Substitutions in a minibinder against a bacterial DUF3168 domain-containing protein

The target was a bacterial DUF3168 domain-containing protein, possibly a single domain of it. Its site combined a surface of β-strands with neighbouring loops. All structures and binding effects described here were predicted by computation, and none was measured.

Target sequence: MDRELIKEAADEAGLPVCYAAWPPGGEPPMPYVAYRFSYSRSGAEGGIAYAPVETWQVELYSETKDQASERLLEAALCSRGWAVEKREYQHFDPYPYIQTIYIVTTVG

Starting binder, 65 residues: SGSFILLNLRDPKGEHVQLVIDEDGREYPIPISEEEEEELIERLDELSNEEAFRVLMEAARRAEQ

Co-folded model of the target and the binder:
């Protein structure tokens, strides 16, 4: 359910998108998106009720800081009413690139 | 409370690092393999939030030594 909606957000942003990972050697030119389910534990175990929470990581890959792609993807994700947090990781191996991860939280 | 997110920094070109993000937003790297991650998650599913978080924090501490 939410899997298709997340893919639609990347499509709306005009970005190539794949679930989990692109096949090795089959990656499109950056920028591109991969997304997957993230393991999480949430809600107070001593709380009144469980609110089942699903966490997704939506990963934007770019060779350099790509604010245009970020704005489009962020707008698409946020318009769906999910909680969205953003984290950015600079990688150098095997070559320099930026991984911008949107942590998307839904109630499943 | 023991709430956390296990963020997977899977590089499509080979690097695989887990980050535990606690409820305050702090990040703790746990550099484990994909196979180790799957085994770890299975064990965490048997634990309470607080117990699972402690297991992850101990792994993070051991990885730094």
């Amino acid at each position: 359910m939410d899997r298709e909606l997340i893919k639609e957000a990347a499509d709306e942003a005009g970005l190539p998108v794949c679930y989990a990972a692109w096949p090795p050697g089959g990656e499109p030119p950056m920028p591109y998106v991969a997304y997957r389910f993230s393991y999480s534990r949430s809600g107070a175990e001593g709380g009144i009720a469980y609110a089942p929470v699903e966490t997704w990581q939506v990963e934007l890959y770019s060779e350099t800081k790509d604010q245009a792609s970020e704005r489009l993807l962020e707008a698409a994700l946020c318009s769906r009413g999910w909680a969205v947090e953003k984290r950015e990781y600079q990688h150098f191996d095997p070559y320099p690139y930026i991984q911008t991860i949107y942590i998307v939280t839904t109630v499943g | 409370s023991g709430s956390f997110i296990l963020l997977n920094l899977r590089d499509p070109k080979g690097e695989h690092v887990q980050l535990v993000i606690d409820e305050d937003g702090r990040e703790y790297p746990i550099p484990i393999s994909e196979e180790e991650e799957e085994e770890l998650i299975e064990r965490l599913d048997e634990l309470s939030n607080e117990e699972a978080f402690r297991v992850l924090m101990e792994a993070a501490r051991r990885a730094e030594q």

The binder's first strand formed backbone hydrogen bonds with target loop residues Tyr39 and Arg41, then ran across the target's strands past Gln57, Ile101 and Ile103. Its first helix also lay against target Tyr39, and its third strand met target Arg87 and Tyr89. Each trial was made from, and compared with, the running best.

Trial 1, L6I/L19I, left predicted binding about the same and was not kept. Like the leucines, binder Ile6 packed on target Tyr39 and bonded to its backbone, while Ile19, in the second strand, lay against target Tyr89. Binder Gly25 lost its backbone hydrogen bond to target Arg87. Both positions appeared to tolerate a hydrophobic isomer.

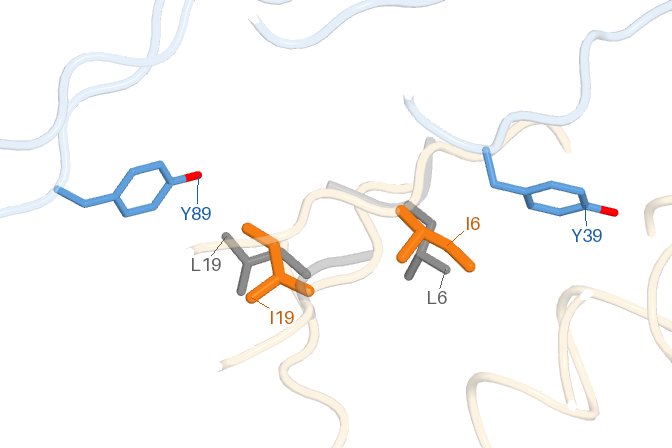
L6I/L19I beside target Tyr39 and Tyr89, with old side chains gray, new ones orange and target residues blue. Throughout, dashed lines are the polar contacts of just the one model drawn; only those that persist from model to model count as bonds in the text.

Trial 2, F4L/L9F, ranked far worse and could not be placed reliably on the target. In the first strand, binder Phe4 had packed against target Tyr39 and Arg41, and Leu9 against target Tyr89 and Ile101. Removing one ring may have cost packing, and adding the other may have caused crowding, but the effects could not be separated.

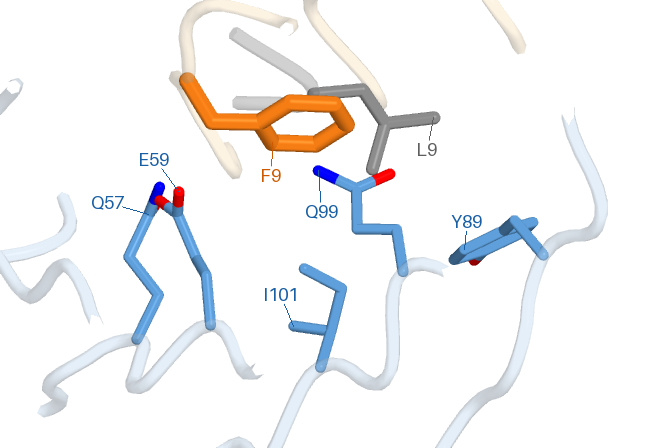
L9F with target Gln57, Glu59, Tyr89, Gln99 and Ile101.

In trial 3, L7E/I41M, predicted affinity fell sharply and the binding mode became uncertain. Binder Leu7 had rested on target Gln57, Ile101 and Ile103, and helix residue Ile41 on target Tyr39. Burying a carboxylate against isoleucines is usually costly, so L7E was the likelier cause, although it was not tested alone.

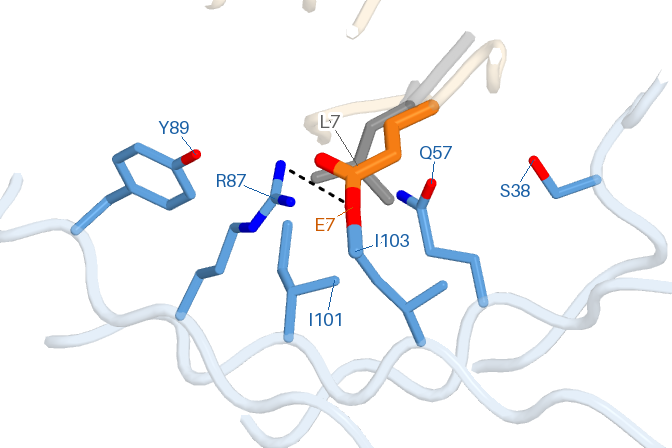
L7E with target Gln57, Ile101 and Ile103.

Trial 4, L9I/D11S, had an essentially neutral predicted effect and was set aside. Binder Ile9 preserved the packing on target Tyr89 and Ile101. At the strand's end, Asp11 had hydrogen-bonded to target Tyr97, whereas Ser11 only grazed target His91. Binder Arg10 shifted its backbone hydrogen bond from target Tyr61 to His91, and binder Lys13 and Glu27 lost packing on target Pro94 and Tyr89, respectively. The bond to Tyr97 therefore seemed dispensable.

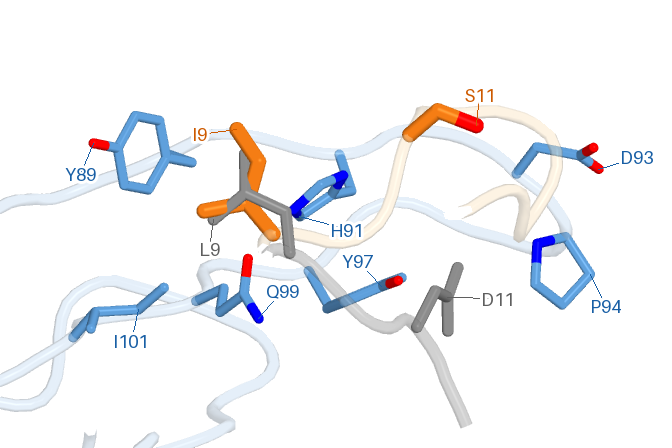
L9I/D11S with target Tyr89, His91, Tyr97 and Ile101.

Trial 5, S3E/L7V, ranked level with the starting design, which remained the running best. Near the binder's N-terminus, Glu3 packed on target Ser42 and hydrogen-bonded to the backbone of Gly43, residues that Ser3 had only brushed. The shorter Val7 still reached target Ile101 and Ile103 but no longer packed on Gln57. Binder Pro12 gained contact with target Pro94, and Arg10 lost its bond to target Tyr61. Gains and losses may have cancelled.

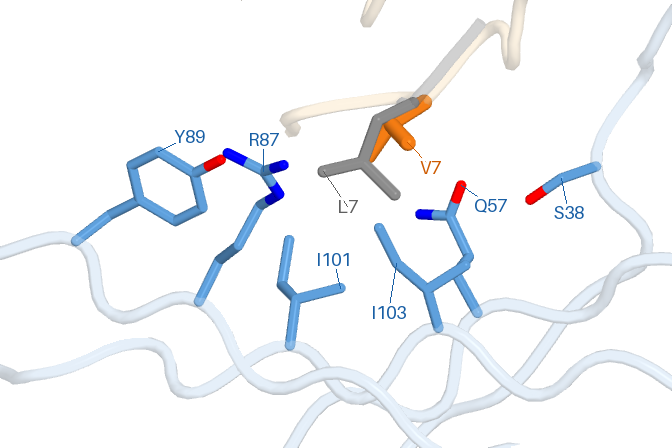
L7V with target Gln57, Ile101 and Ile103.

Trial 6, I5V/L44R, underperformed in silico and yielded no dependable complex. Binder Ile5 had packed on target Ser40 and Thr55. Leu44, in the first helix, had packed on target Tyr39 and hydrogen-bonded through its backbone to Arg41. Valine offers less surface, and an arginine near target Arg41 might be repelled, so either could have contributed.

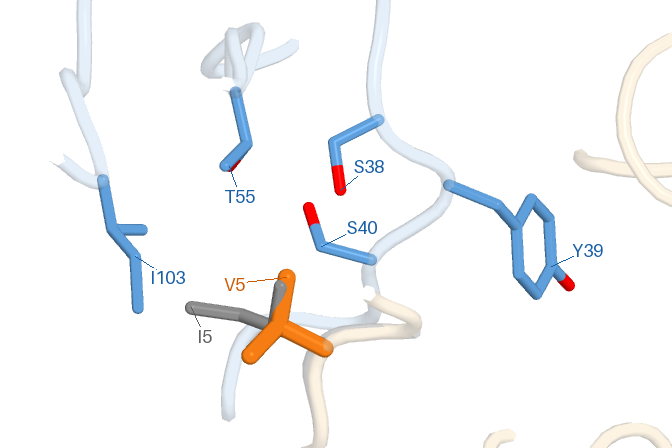
I5V with target Ser40 and Thr55.

Trial 7, G2A/I41Y, was predicted to boost binding and became the running best. Binder Ala2, like the glycine, scarcely met target Arg41. Binder Tyr41 took over the isoleucine's packing on target Tyr39, while Ile5 lost contact with target Ser40. A broader aromatic surface against Tyr39 was a plausible explanation, though alanine could also have helped by stiffening the terminus.

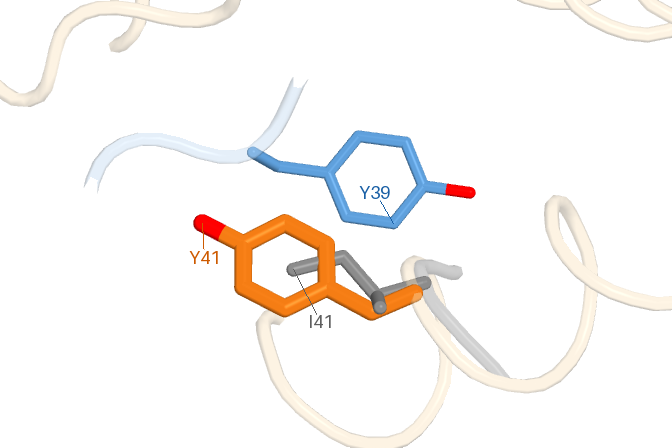
I41Y with target Tyr39.

For trial 8, E37M/D45L, the predicted effect was strongly negative, and no trustworthy pose emerged. Both acidic residues lay in the binder's first helix, where Glu37 had formed a salt bridge with target Arg36, and Asp45 had packed on and hydrogen-bonded to target Tyr39. Nonpolar side chains can supply neither bond, suggesting that at least one mattered.

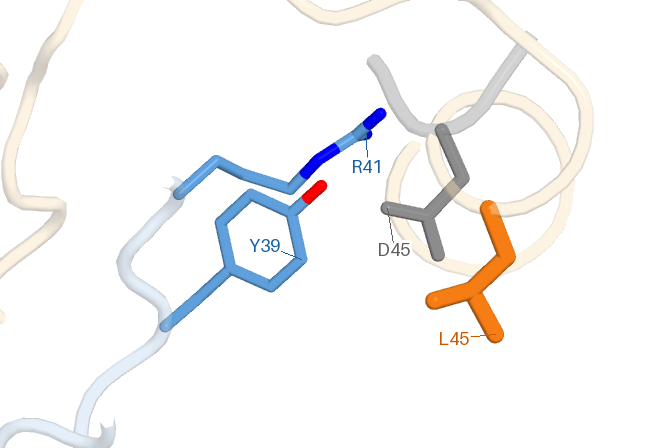
D45L with target Tyr39 and Arg41.

Trial 9, F4L/E27A, was predicted to diminish binding greatly, leaving the binder's placement unresolved. Besides losing the Phe4 ring, the binder lost third-strand Glu27, which had packed on target Arg87 and Tyr89, forming a salt bridge with the former and a hydrogen bond with the latter. Both edges of the interface were altered, so neither could be singled out.

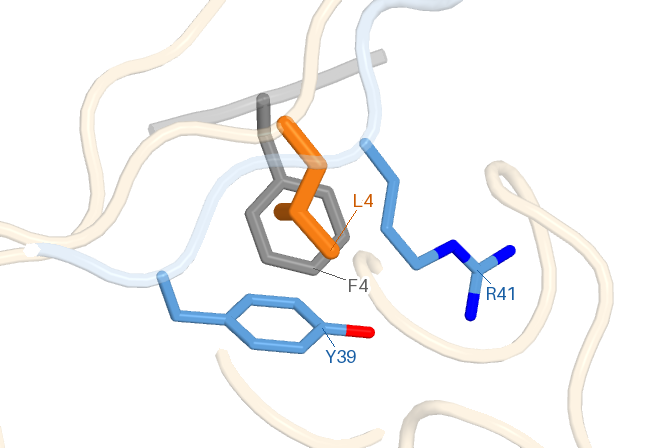
F4L with target Tyr39 and Arg41.

Trial 10, S1P/E27D, ranked worse than the running best. Binder Asp27 kept the salt bridge to target Arg87 and the hydrogen bond to Tyr89, but lost glutamate's packing on both. Pro1 made only marginal contact with target Gly43, on which Ser1 had packed. Binder Leu7 lost contact with target Ile101, while Ile5 regained target Ser40. Side-chain length may thus have mattered alongside charge at position 27, although the proline confounded this reading.

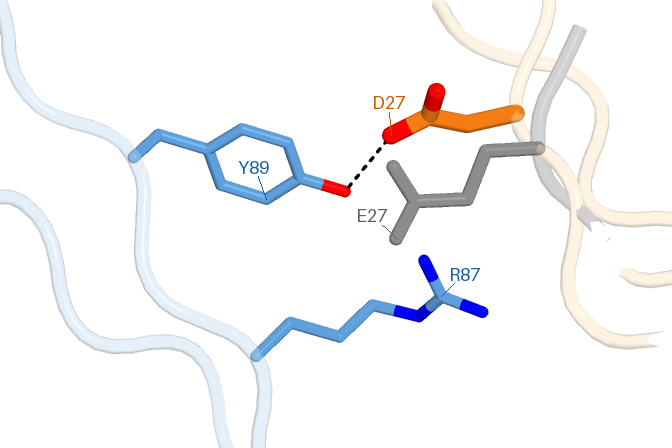
E27D with target Arg87 and Tyr89.

Trial 11, A2N/F4L, underperformed by a wide margin in silico, without a reliable pose. Binder Ala2 had hardly touched target Arg41, whereas Phe4 had packed on both Tyr39 and Arg41. F4L had now accompanied a large predicted loss with three different partners. Although never isolated, it was the common factor, suggesting that leucine could not replace a flat ring against these side chains.

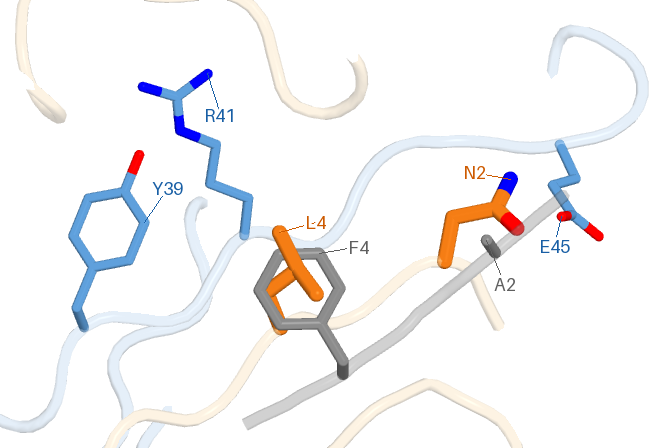
A2N/F4L with target Tyr39, Arg41 and Glu45.

Trial 12, R54E, made no appreciable difference to the ranking and was not adopted. Neither arginine nor glutamate at this position in the binder's second helix made persistent contact with the target, which probably explained why charge reversal was tolerated.

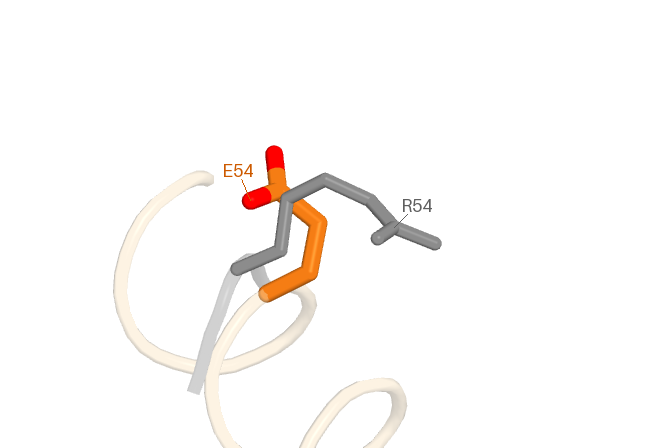
R54E, with no target residue near enough to be drawn.

With L47D/S48Q in trial 13, predicted affinity fell steeply and the complex could not be modelled with confidence. In the loop between the binder's helices, Leu47 had hydrogen-bonded through its backbone to target Arg41, which Ser48 only skimmed. These contacts did not explain the loss, though replacing a leucine with a charged residue might have disturbed the loop's shape.

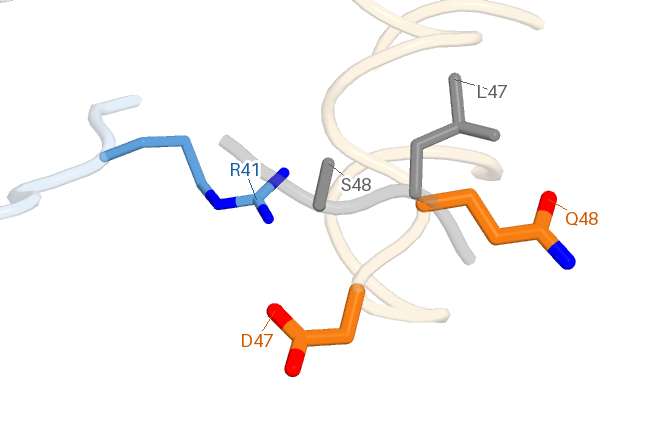
L47D/S48Q, laid onto the earlier design's pose, with target Arg41.

Trial 14, L6I/D11L, outperformed the running best in silico and replaced it. Binder Ile6 again preserved the contacts with target Tyr39. Leu11 packed on target His91 in place of aspartate's hydrogen bond to Tyr97. Binder Leu9 moved from target Tyr89 to Glu59, and Arg10 lost its bond to target Tyr61. Since the earlier pairs containing L6I or D11S had been neutral, nonpolar packing on the histidine ring was the likelier source of the gain, though this was not isolated.

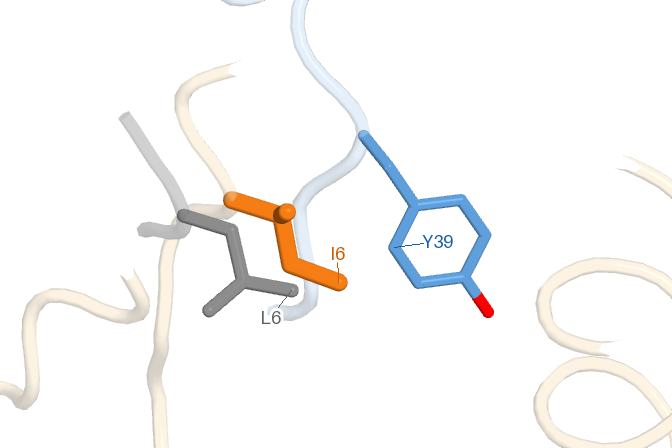
L6I with target Tyr39.

The predicted effect of N8A, in trial 15, was positive, and it was carried forward. In the binder's first strand, Asn8 had packed on and hydrogen-bonded to target Arg36, while Ala8 retained only the backbone hydrogen bond to target Gln57. This lone substitution therefore helped despite removing contacts. Perhaps the amide had not repaid the cost of shedding water, or had constrained Arg36, the target partner of binder Glu37.

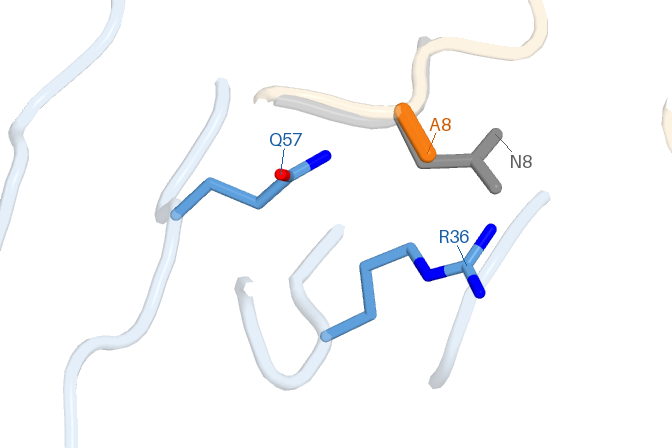
N8A with target Arg36 and Gln57.

In trial 16, L9I/K13G, predicted affinity rose, and both substitutions were retained. Binder Ile9 kept the leucine's packing on target Ile101 but not on Glu59. In the following loop, Gly13 only grazed target Pro94, against which Lys13 had packed. The contacts offered no clear reason for the gain. Isoleucine favors strands and glycine eases turns, but L9I had been neutral alongside D11S, so credit remained uncertain.

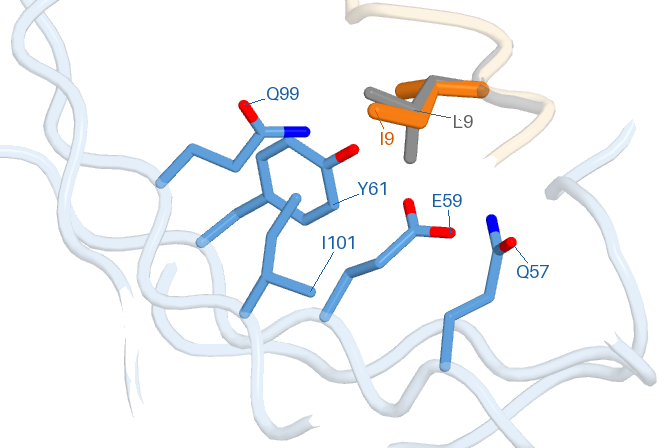
L9I with target Gln57, Glu59, Tyr61, Gln99 and Ile101.

The best design overall carried G2A/L6I/N8A/L9I/D11L/K13G/I41Y. It ranked far better than the start, and its interface was predicted with confidence.

Final binder: SASFIILAIRLPGGEHVQLVIDEDGREYPIPISEEEEEELYERLDELSNEEAFRVLMEAARRAEQ

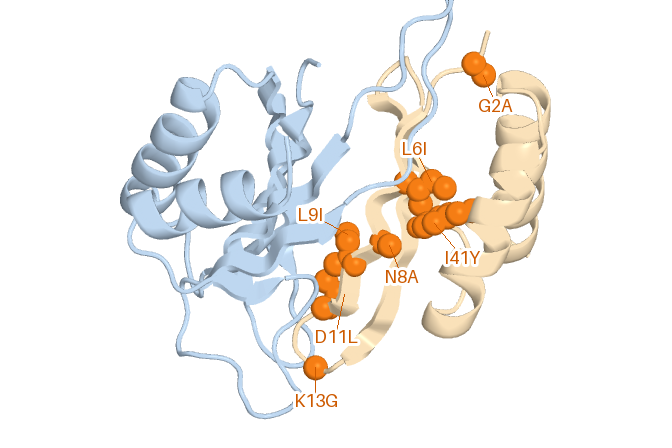
The final complex, with the target pale blue, the binder pale orange and side chains differing from the start as orange spheres.

Taken together, the predictions favored a binder strand anchored by backbone hydrogen bonds to target Tyr39, Arg41 and Gln57. Along it, they favored phenylalanine at position 4 against target Tyr39 and Arg41, aliphatic residues at 5, 6, 7 and 9 against target Thr55, Tyr39, Ile103 and Ile101, alanine at 8, and leucine at 11 against target His91, followed by a loop with glycine at 13. In the binder's helix, they favored Tyr41, Leu44 and Asp45 around target Tyr39. Binder Glu27 and Glu37 supplied the preferred acidic partners for target Arg87 and Arg36.

On the evidence of paired substitutions, the predictions argued against leucine at binder position 4, a ring at 9, charge at 7, 44 or 47, shortening Ile5 or Glu27, and making 37 and 45 nonpolar.